# Redesigning a nanobody against a DUF4258 protein

The target is a DUF4258 domain-containing protein from Actinomycetota: MDDKRLSGYPDGGVVIAESARKHGVSDEDMVHAARHAIAEVGQGDRVLLIGAGLDGSLLEVVVLDPDTDPVIIHAMALRPKFYAYLPWGR

The starting nanobody, numbered sequentially along its chain, is: QVQLVESGGGLVQSGDSLRLSCTASGRIFGIKSTGWYRQAPGKRRELVADITSTGRTNYADSVKGRFTISRDNTKDTVYLQMNSLKPEDTAVYYCNAKMLLTTEEYWGKGTQVTVSS

All structures and binding effects here are computed predictions, and experiments might show something different.

## Trial 1: Lys32Arg/Arg56Lys/Leu101Ser

The first parent, meaning the best design so far, is the starting nanobody. Its Lys32 (CDR1) touches target Asp67 and hydrogen-bonds to the Thr68 backbone, while Arg56 (CDR2) forms a salt bridge with Asp67. Leu101 (CDR3) nestles among target Val14, Val63, Pro70 and Ile72, its backbone hydrogen-bonded to Arg35.

Predicted affinity falls sharply from the parent's, and no reliable complex emerges. Both basic swaps preserve charge, so putting a small polar serine in a hydrophobic site is the likeliest cause, though it is not isolated.

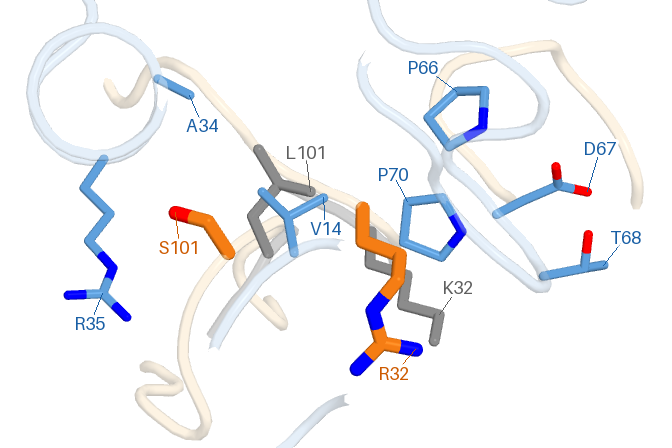
Leu101Ser and Lys32Arg near target Val14, Arg35, Asp67 and Pro70, with old side chains gray, new ones orange and target residues blue. Each close-up shows one of several predicted models, with close polar atoms joined by dashes; the description keeps to bonds found in a majority of the models.

## Trial 2: Phe29Arg/Arg56Leu/Thr103Leu

Phe29 (CDR1) lies along target Ala37, Ile38, Ala39 and Glu40. Arg56 pairs with target Asp67, and Thr103 (CDR3) has no consistent partner.

Carrying these substitutions, the binder is predicted to be severely impaired, with no dependable placement. Losing an aromatic ring from a largely nonpolar stretch, or losing the salt bridge, could each explain this.

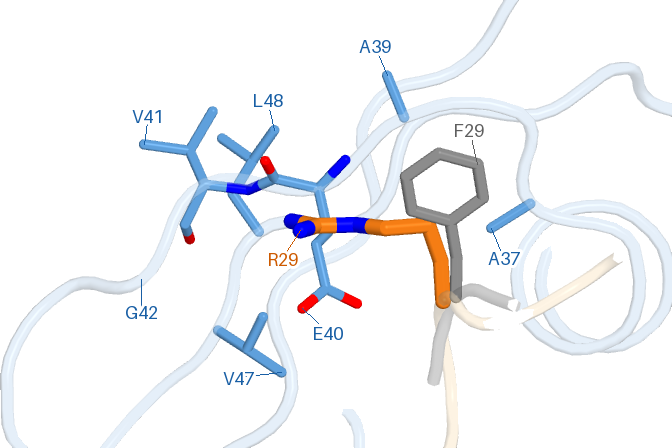
Phe29Arg, overlaid on the parent's pose, near target Ala37, Ala39 and Glu40.

## Trial 3: Thr52Pro/Thr54Ile/Leu100Met

Thr52 and Thr54 (CDR2) both hydrogen-bond to target Asp67. Leu100 (CDR3) rests against target Val63, Pro66 and Pro70.

All told, the variant is predicted to bind about as well as the parent, which stays. Pro52 only grazes Asp67, while Ile54 meets target Asp45, Arg46 and Pro66. Met100 keeps leucine's partners and adds Val47. Binder Leu101 trades target Pro70 and Ile72 for Ala34. Either the threonine hydrogen bonds are dispensable or new packing offsets their loss.

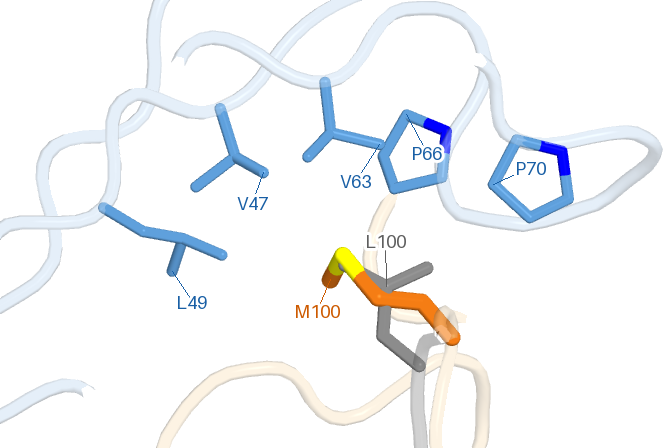
Leu100Met among target Val47, Val63, Pro66 and Pro70.

## Trial 4: Phe29Arg/Thr54Asn

Phe29 covers the target from Ala37 to Glu40, and Thr54 hydrogen-bonds to target Asp67.

This variant is predicted to be a far weaker binder than the parent, and its position is uncertain. Position 54 has already accepted isoleucine in another combination, so suspicion falls on Arg29, whose charge probably suits this stretch poorly despite the nearby glutamate.

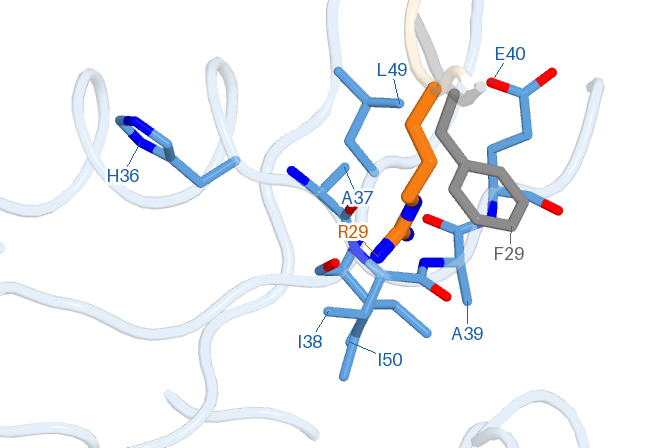
Phe29Arg, overlaid on the parent's pose, beside target Ala37, Ile38, Ala39 and Glu40.

## Trial 5: Phe29Lys/Gly30Ser/Leu100Ile

Next to Phe29 and its Ala37–Glu40 patch on the target, Gly30 makes a backbone hydrogen bond to Glu40. Leu100 contacts target Val63, Pro66 and Pro70.

The predicted call is much worse binding, without a trustworthy complex. A charge again replaces the ring at 29, but serine may also restrict the loop, and isoleucine's branching may fit less well than leucine's.

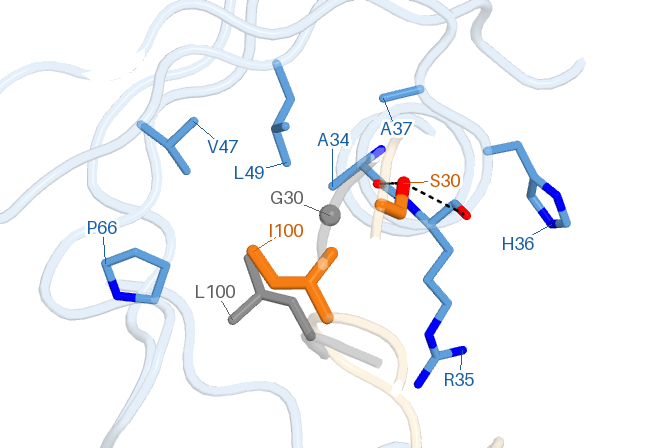
Leu100Ile and Gly30Ser near target Ala37, Val47, Leu49 and Pro66.

## Trial 6: Thr54Arg

The short side chain of Thr54 touches and hydrogen-bonds to target Asp67.

What Thr54Arg produces is tighter predicted binding, and it is carried forward. Arg54 still touches Asp67, reaches target Asp45 and Pro66, and forms a salt bridge with Asp65. A long, positively charged side chain seems well matched to this acidic surface, and this single substitution earns the credit.

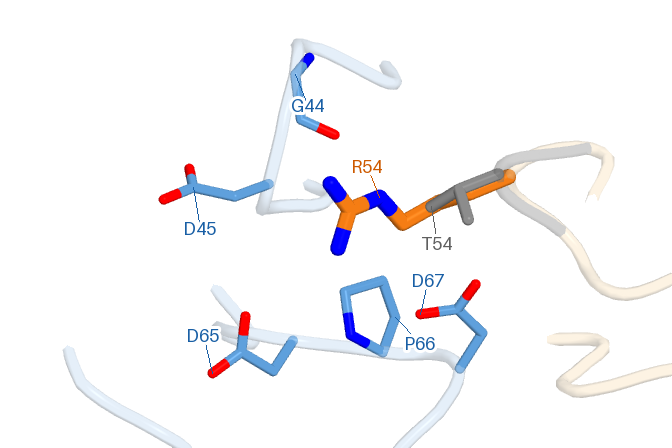
Thr54Arg with target Asp45, Asp65, Pro66 and Asp67.

## Trial 7: Thr52Gly/Thr102Ser

Thr52 hydrogen-bonds to target Asp67, and Thr102 (CDR3) leans on target Arg35.

Predicted affinity improves over the parent, and both substitutions are kept. Ser102 retains the Arg35 contact. Gly52 hardly meets Asp67, but binder Ser53 now bonds to it through side chain and backbone, and Gly55 through its backbone. Arg54 gives up target Asp45 and the Asp65 salt bridge, and Lys32 eases off Asp67. Glycine may let CDR2 settle around Asp67, although serine's share is unknown.

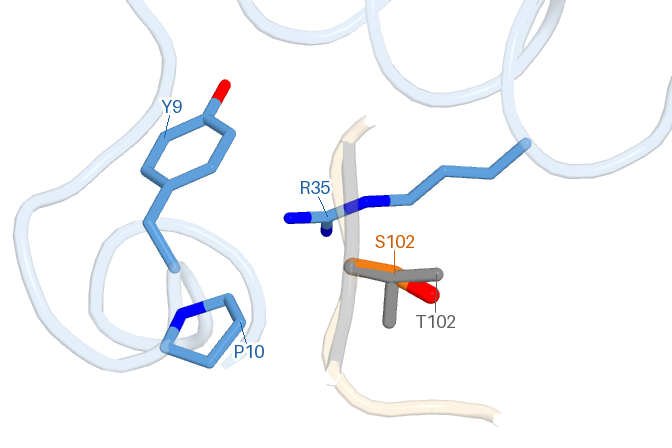
Thr102Ser near target Tyr9, Pro10 and Arg35.

## Trial 8: Gly55Glu/Leu100Val

Gly55 (CDR2) offers a backbone hydrogen bond to target Asp67, while Leu100 spans target Val63, Pro66 and Pro70.

With this pair, the binder is impaired in predicted binding relative to the parent. Glu55 loses the hydrogen bond, and the shorter Val100 misses Val63. Binder Ser53 loses its side-chain bond to Asp67, and Arg54 regains the salt bridge to target Asp65 but leaves Pro66 and the Gly44 backbone. A disturbed loop, charge repulsion and thinner packing may all contribute.

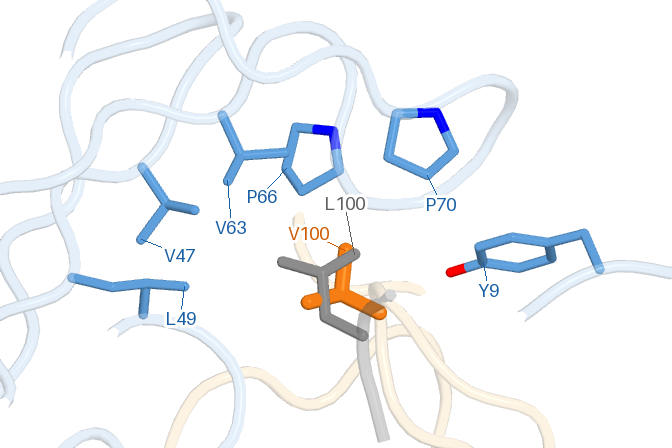
Leu100Val near target Val63, Pro66 and Pro70.

## Trial 9: Phe29Tyr/Gly30Tyr/Lys32Gly

Phe29 lies on target Ala37–Glu40, the Gly30 backbone bonds to Glu40, and Lys32 now only brushes target Pro66, Asp67, Thr68 and Pro70.

Overall, the variant is predicted to bind much more weakly than the parent. The nanobody shifts: Tyr29 moves to target His36, while Tyr30 touches Glu40 and Leu49 and hydrogen-bonds to Glu40 and the Arg35 backbone. Gly32 scarcely reaches Asp67. Binder Leu100 loses target Val63, and Arg54 loses Gly44. The added bulk in CDR1 may buy local contacts at the expense of the overall fit.

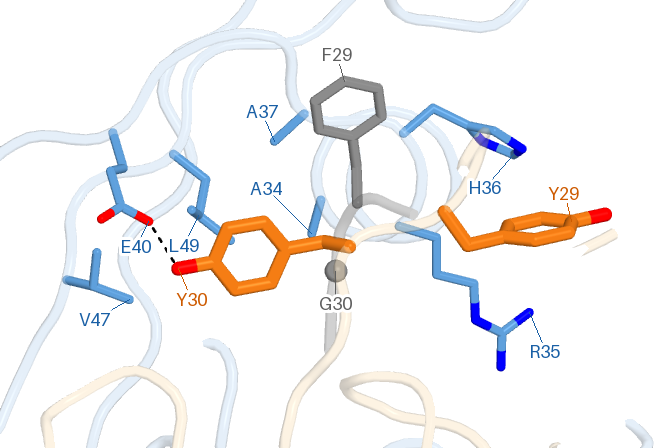
Phe29Tyr and Gly30Tyr near target Arg35, His36, Glu40 and Leu49, with the parent overlaid on the new pose.

## Trial 10: Gly52Asn/Leu100Tyr/Thr103Tyr

Gly52 and Thr103 sit at the fringes of target Asp67 and Pro10, respectively. Leu100 fits against target Val63, Pro66 and Pro70.

As a variant of the parent, this is a far weaker binder in the predictions, with no settled position. Tyrosine may be too bulky for the site at 100, but the other substitutions cannot be cleared.

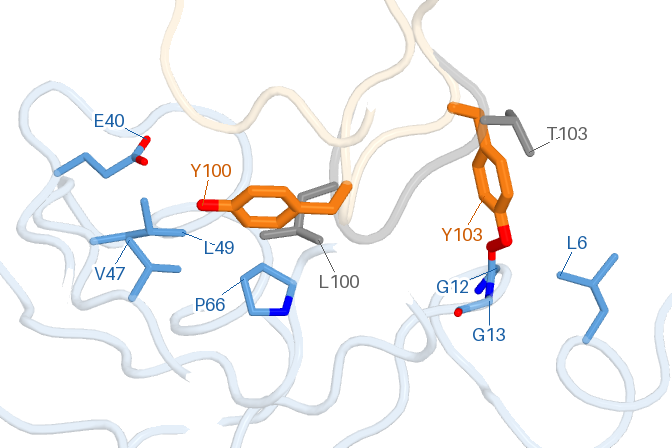
Leu100Tyr and Thr103Tyr near target Leu6, Val47, Leu49 and Pro66.

## Trial 11: Gly52Pro/Arg56Tyr

Gly52 makes little contact with target Asp67. Arg56 now bonds to Asp67 through its backbone and lies against both it and target Thr68.

The computed verdict is much worse binding, and no convincing complex forms. Tyrosine removes a positive charge beside an aspartate. Proline was tolerated at 52 in trial 3, though it might strain CDR2 in its present arrangement.

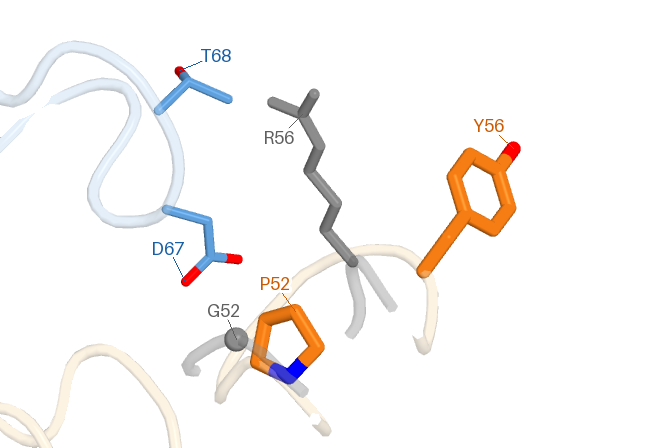
Arg56Tyr and Gly52Pro beside target Asp67 and Thr68.

## Trial 12: Leu101Thr

Leu101 contacts target Val14, Pro70 and Ile72, with a backbone hydrogen bond to Arg35.

Leu101Thr produces far weaker predicted binding and leaves the placement unreliable. This one change is enough to undo the modelled complex. Threonine is shorter and more polar, so it probably cannot fill the hydrophobic site, which also fits the serine result in trial 1.

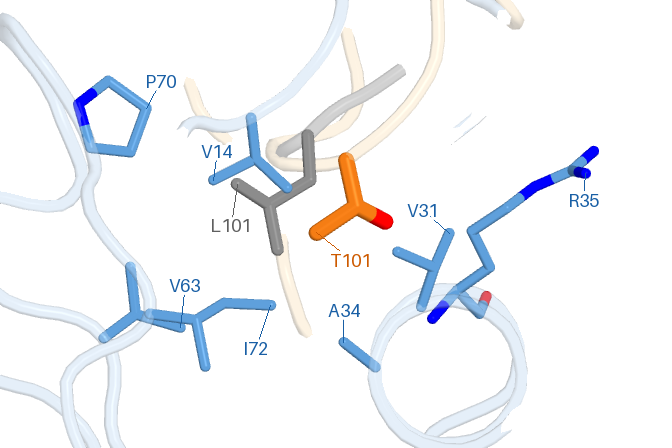
Leu101Thr among target Val14, Arg35, Pro70 and Ile72.

## Trial 13: Gly55Ser/Ser102Glu

The Gly55 backbone hydrogen-bonds to target Asp67, and Ser102 touches target Arg35.

Predicted affinity is greatly diminished versus the parent. Glu102 touches Arg35 without forming a salt bridge. Ser55 slips from Asp67, and binder Ser53 and Arg56 each lose a hydrogen bond to it, though Lys32 regains contact. As in trial 8, replacing Gly55 coincides with a loosened CDR2, suggesting that the loop needs glycine's backbone freedom here.

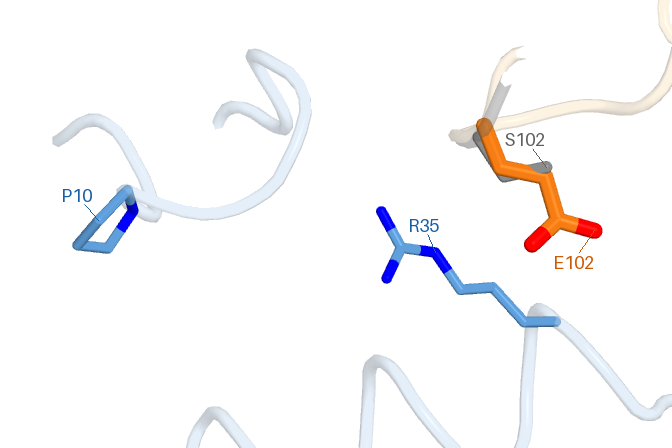
Ser102Glu beside target Pro10 and Arg35.

## Trial 14: Lys32Phe/Gly52Lys/Ser53Asn

Lys32 skims target Pro66, Asp67, Thr68 and Pro70, and Gly52 is only just in reach of Asp67. Ser53 (CDR2) hydrogen-bonds to Asp67 through backbone and side chain.

Carrying all three, the binder improves in predicted binding and becomes the parent. Phe32 rests on Pro66 and Asp67, and Lys52 presses against Asp67. Asn53 keeps the backbone bond and exchanges the side-chain bond for contact with Pro66. Fuller coverage of this target loop, with added positive charge at 52, plausibly helps, but no substitution can be singled out.

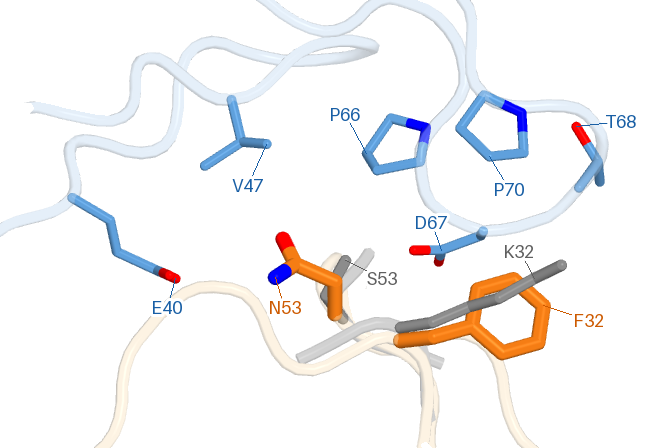
Ser53Asn and Lys32Phe near target Pro66, Asp67, Thr68 and Pro70.

## Trial 15: Ile31Lys/Arg56Asn

Ile31 (CDR1) lightly touches target Glu40. Arg56 lies against target Asp67 and Thr68, its backbone bonded to Asp67.

All told, the variant is expected to bind far more weakly than the parent, and it cannot be placed reliably. Asparagine lacks arginine's reach and charge, while lysine might disturb the shape of CDR1.

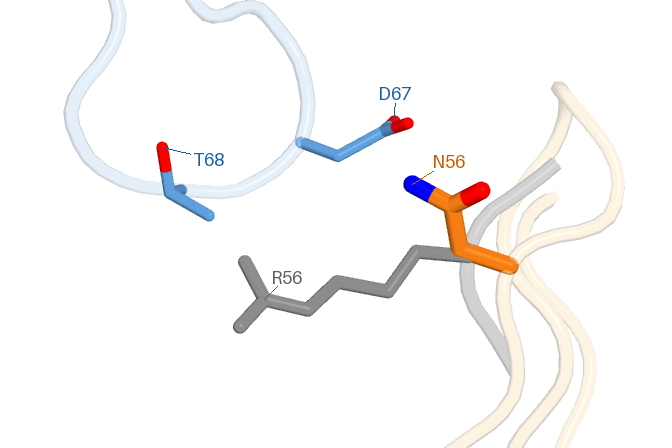
Arg56Asn beside target Asp67 and Thr68.

## Trial 16: Phe29His/Leu101His

Phe29 rests on target Ala37–Glu40, and Leu101 sits among target Val14, Pro70 and Ile72.

This variant is modelled as a much weaker binder than the parent, with no well-defined complex. Histidine brings polar nitrogens to two largely hydrophobic contacts, and either replacement could be responsible.

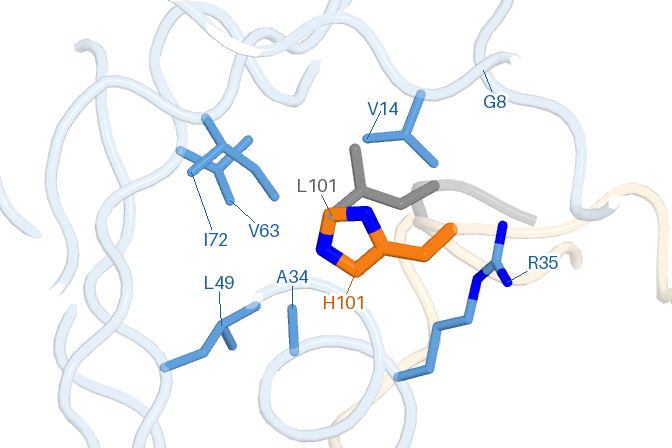
Leu101His, overlaid on the parent's pose, near target Val14, Arg35, Val63 and Ile72.

## Trial 17: Asn53Asp/Leu101Gln/Thr103Ile

Asn53 touches target Pro66 and bonds to Asp67 through its backbone. Leu101 occupies the site by target Val14, Pro70 and Ile72, and Thr103 now contacts target Tyr9.

The predicted call is far worse binding than the parent's, with an unresolved position. Another polar residue at 101 is the leading suspect, and Asp53 may also repel target Asp67.

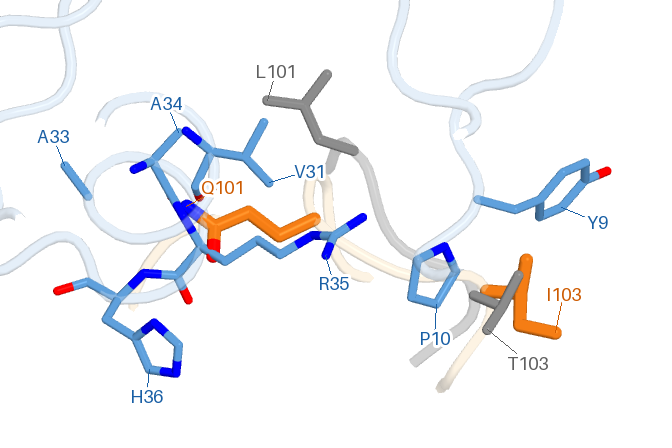
Leu101Gln and Thr103Ile, overlaid on the parent's pose, near target Tyr9, Pro10, Ala34 and Arg35.

## The final design

The best design comes from trial 14 and differs from the start by Lys32Phe/Thr52Lys/Ser53Asn/Thr54Arg/Thr102Ser. It is predicted to bind far better than the starting nanobody, with a confidently modelled interface.

Its sequence is: QVQLVESGGGLVQSGDSLRLSCTASGRIFGIFSTGWYRQAPGKRRELVADIKNRGRTNYADSVKGRFTISRDNTKDTVYLQMNSLKPEDTAVYYCNAKMLLSTEEYWGKGTQVTVSS

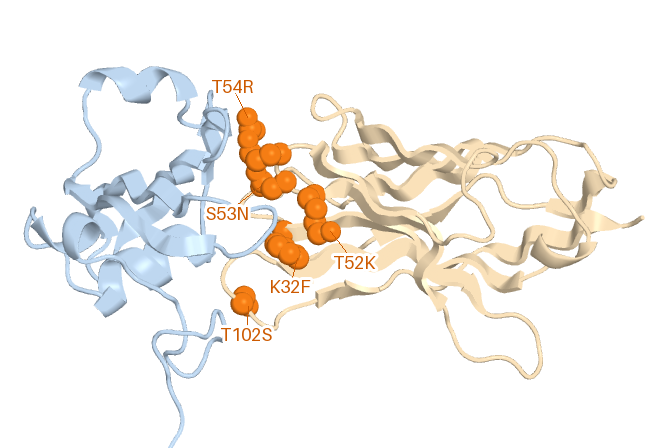
The final complex, with the target pale blue, the binder pale orange and side chains that differ from the start as orange spheres.

## What this target wants

The predictions favor hydrophobic anchors. Keep binder Leu101 against target Val14, Pro70 and Ile72, where even threonine alone is very costly. Keep Phe29 along target Ala37–Glu40, with Gly30 bonding to Glu40, although neither was changed alone. Binder position 100 suits leucine, and perhaps methionine, reaching target Val63, Pro66 and Pro70.

Around target Pro66 and Asp67, the predictions favor close packing, positive charge and backbone hydrogen bonds. Binder Arg54 is the one gain shown in isolation, and in the final design it also reaches target Gly42 and Gly44. Phe32, Lys52 and Asn53 succeed as a group, while Gly55 and Arg56 appear worth preserving.

The predictions argue against polar or charged residues at binder positions 29 and 101, extra bulk at 30, aromatic or β-branched side chains at 100, and acids in CDR2. Apart from position 101, those warnings rest entirely on combined substitutions and are less certain.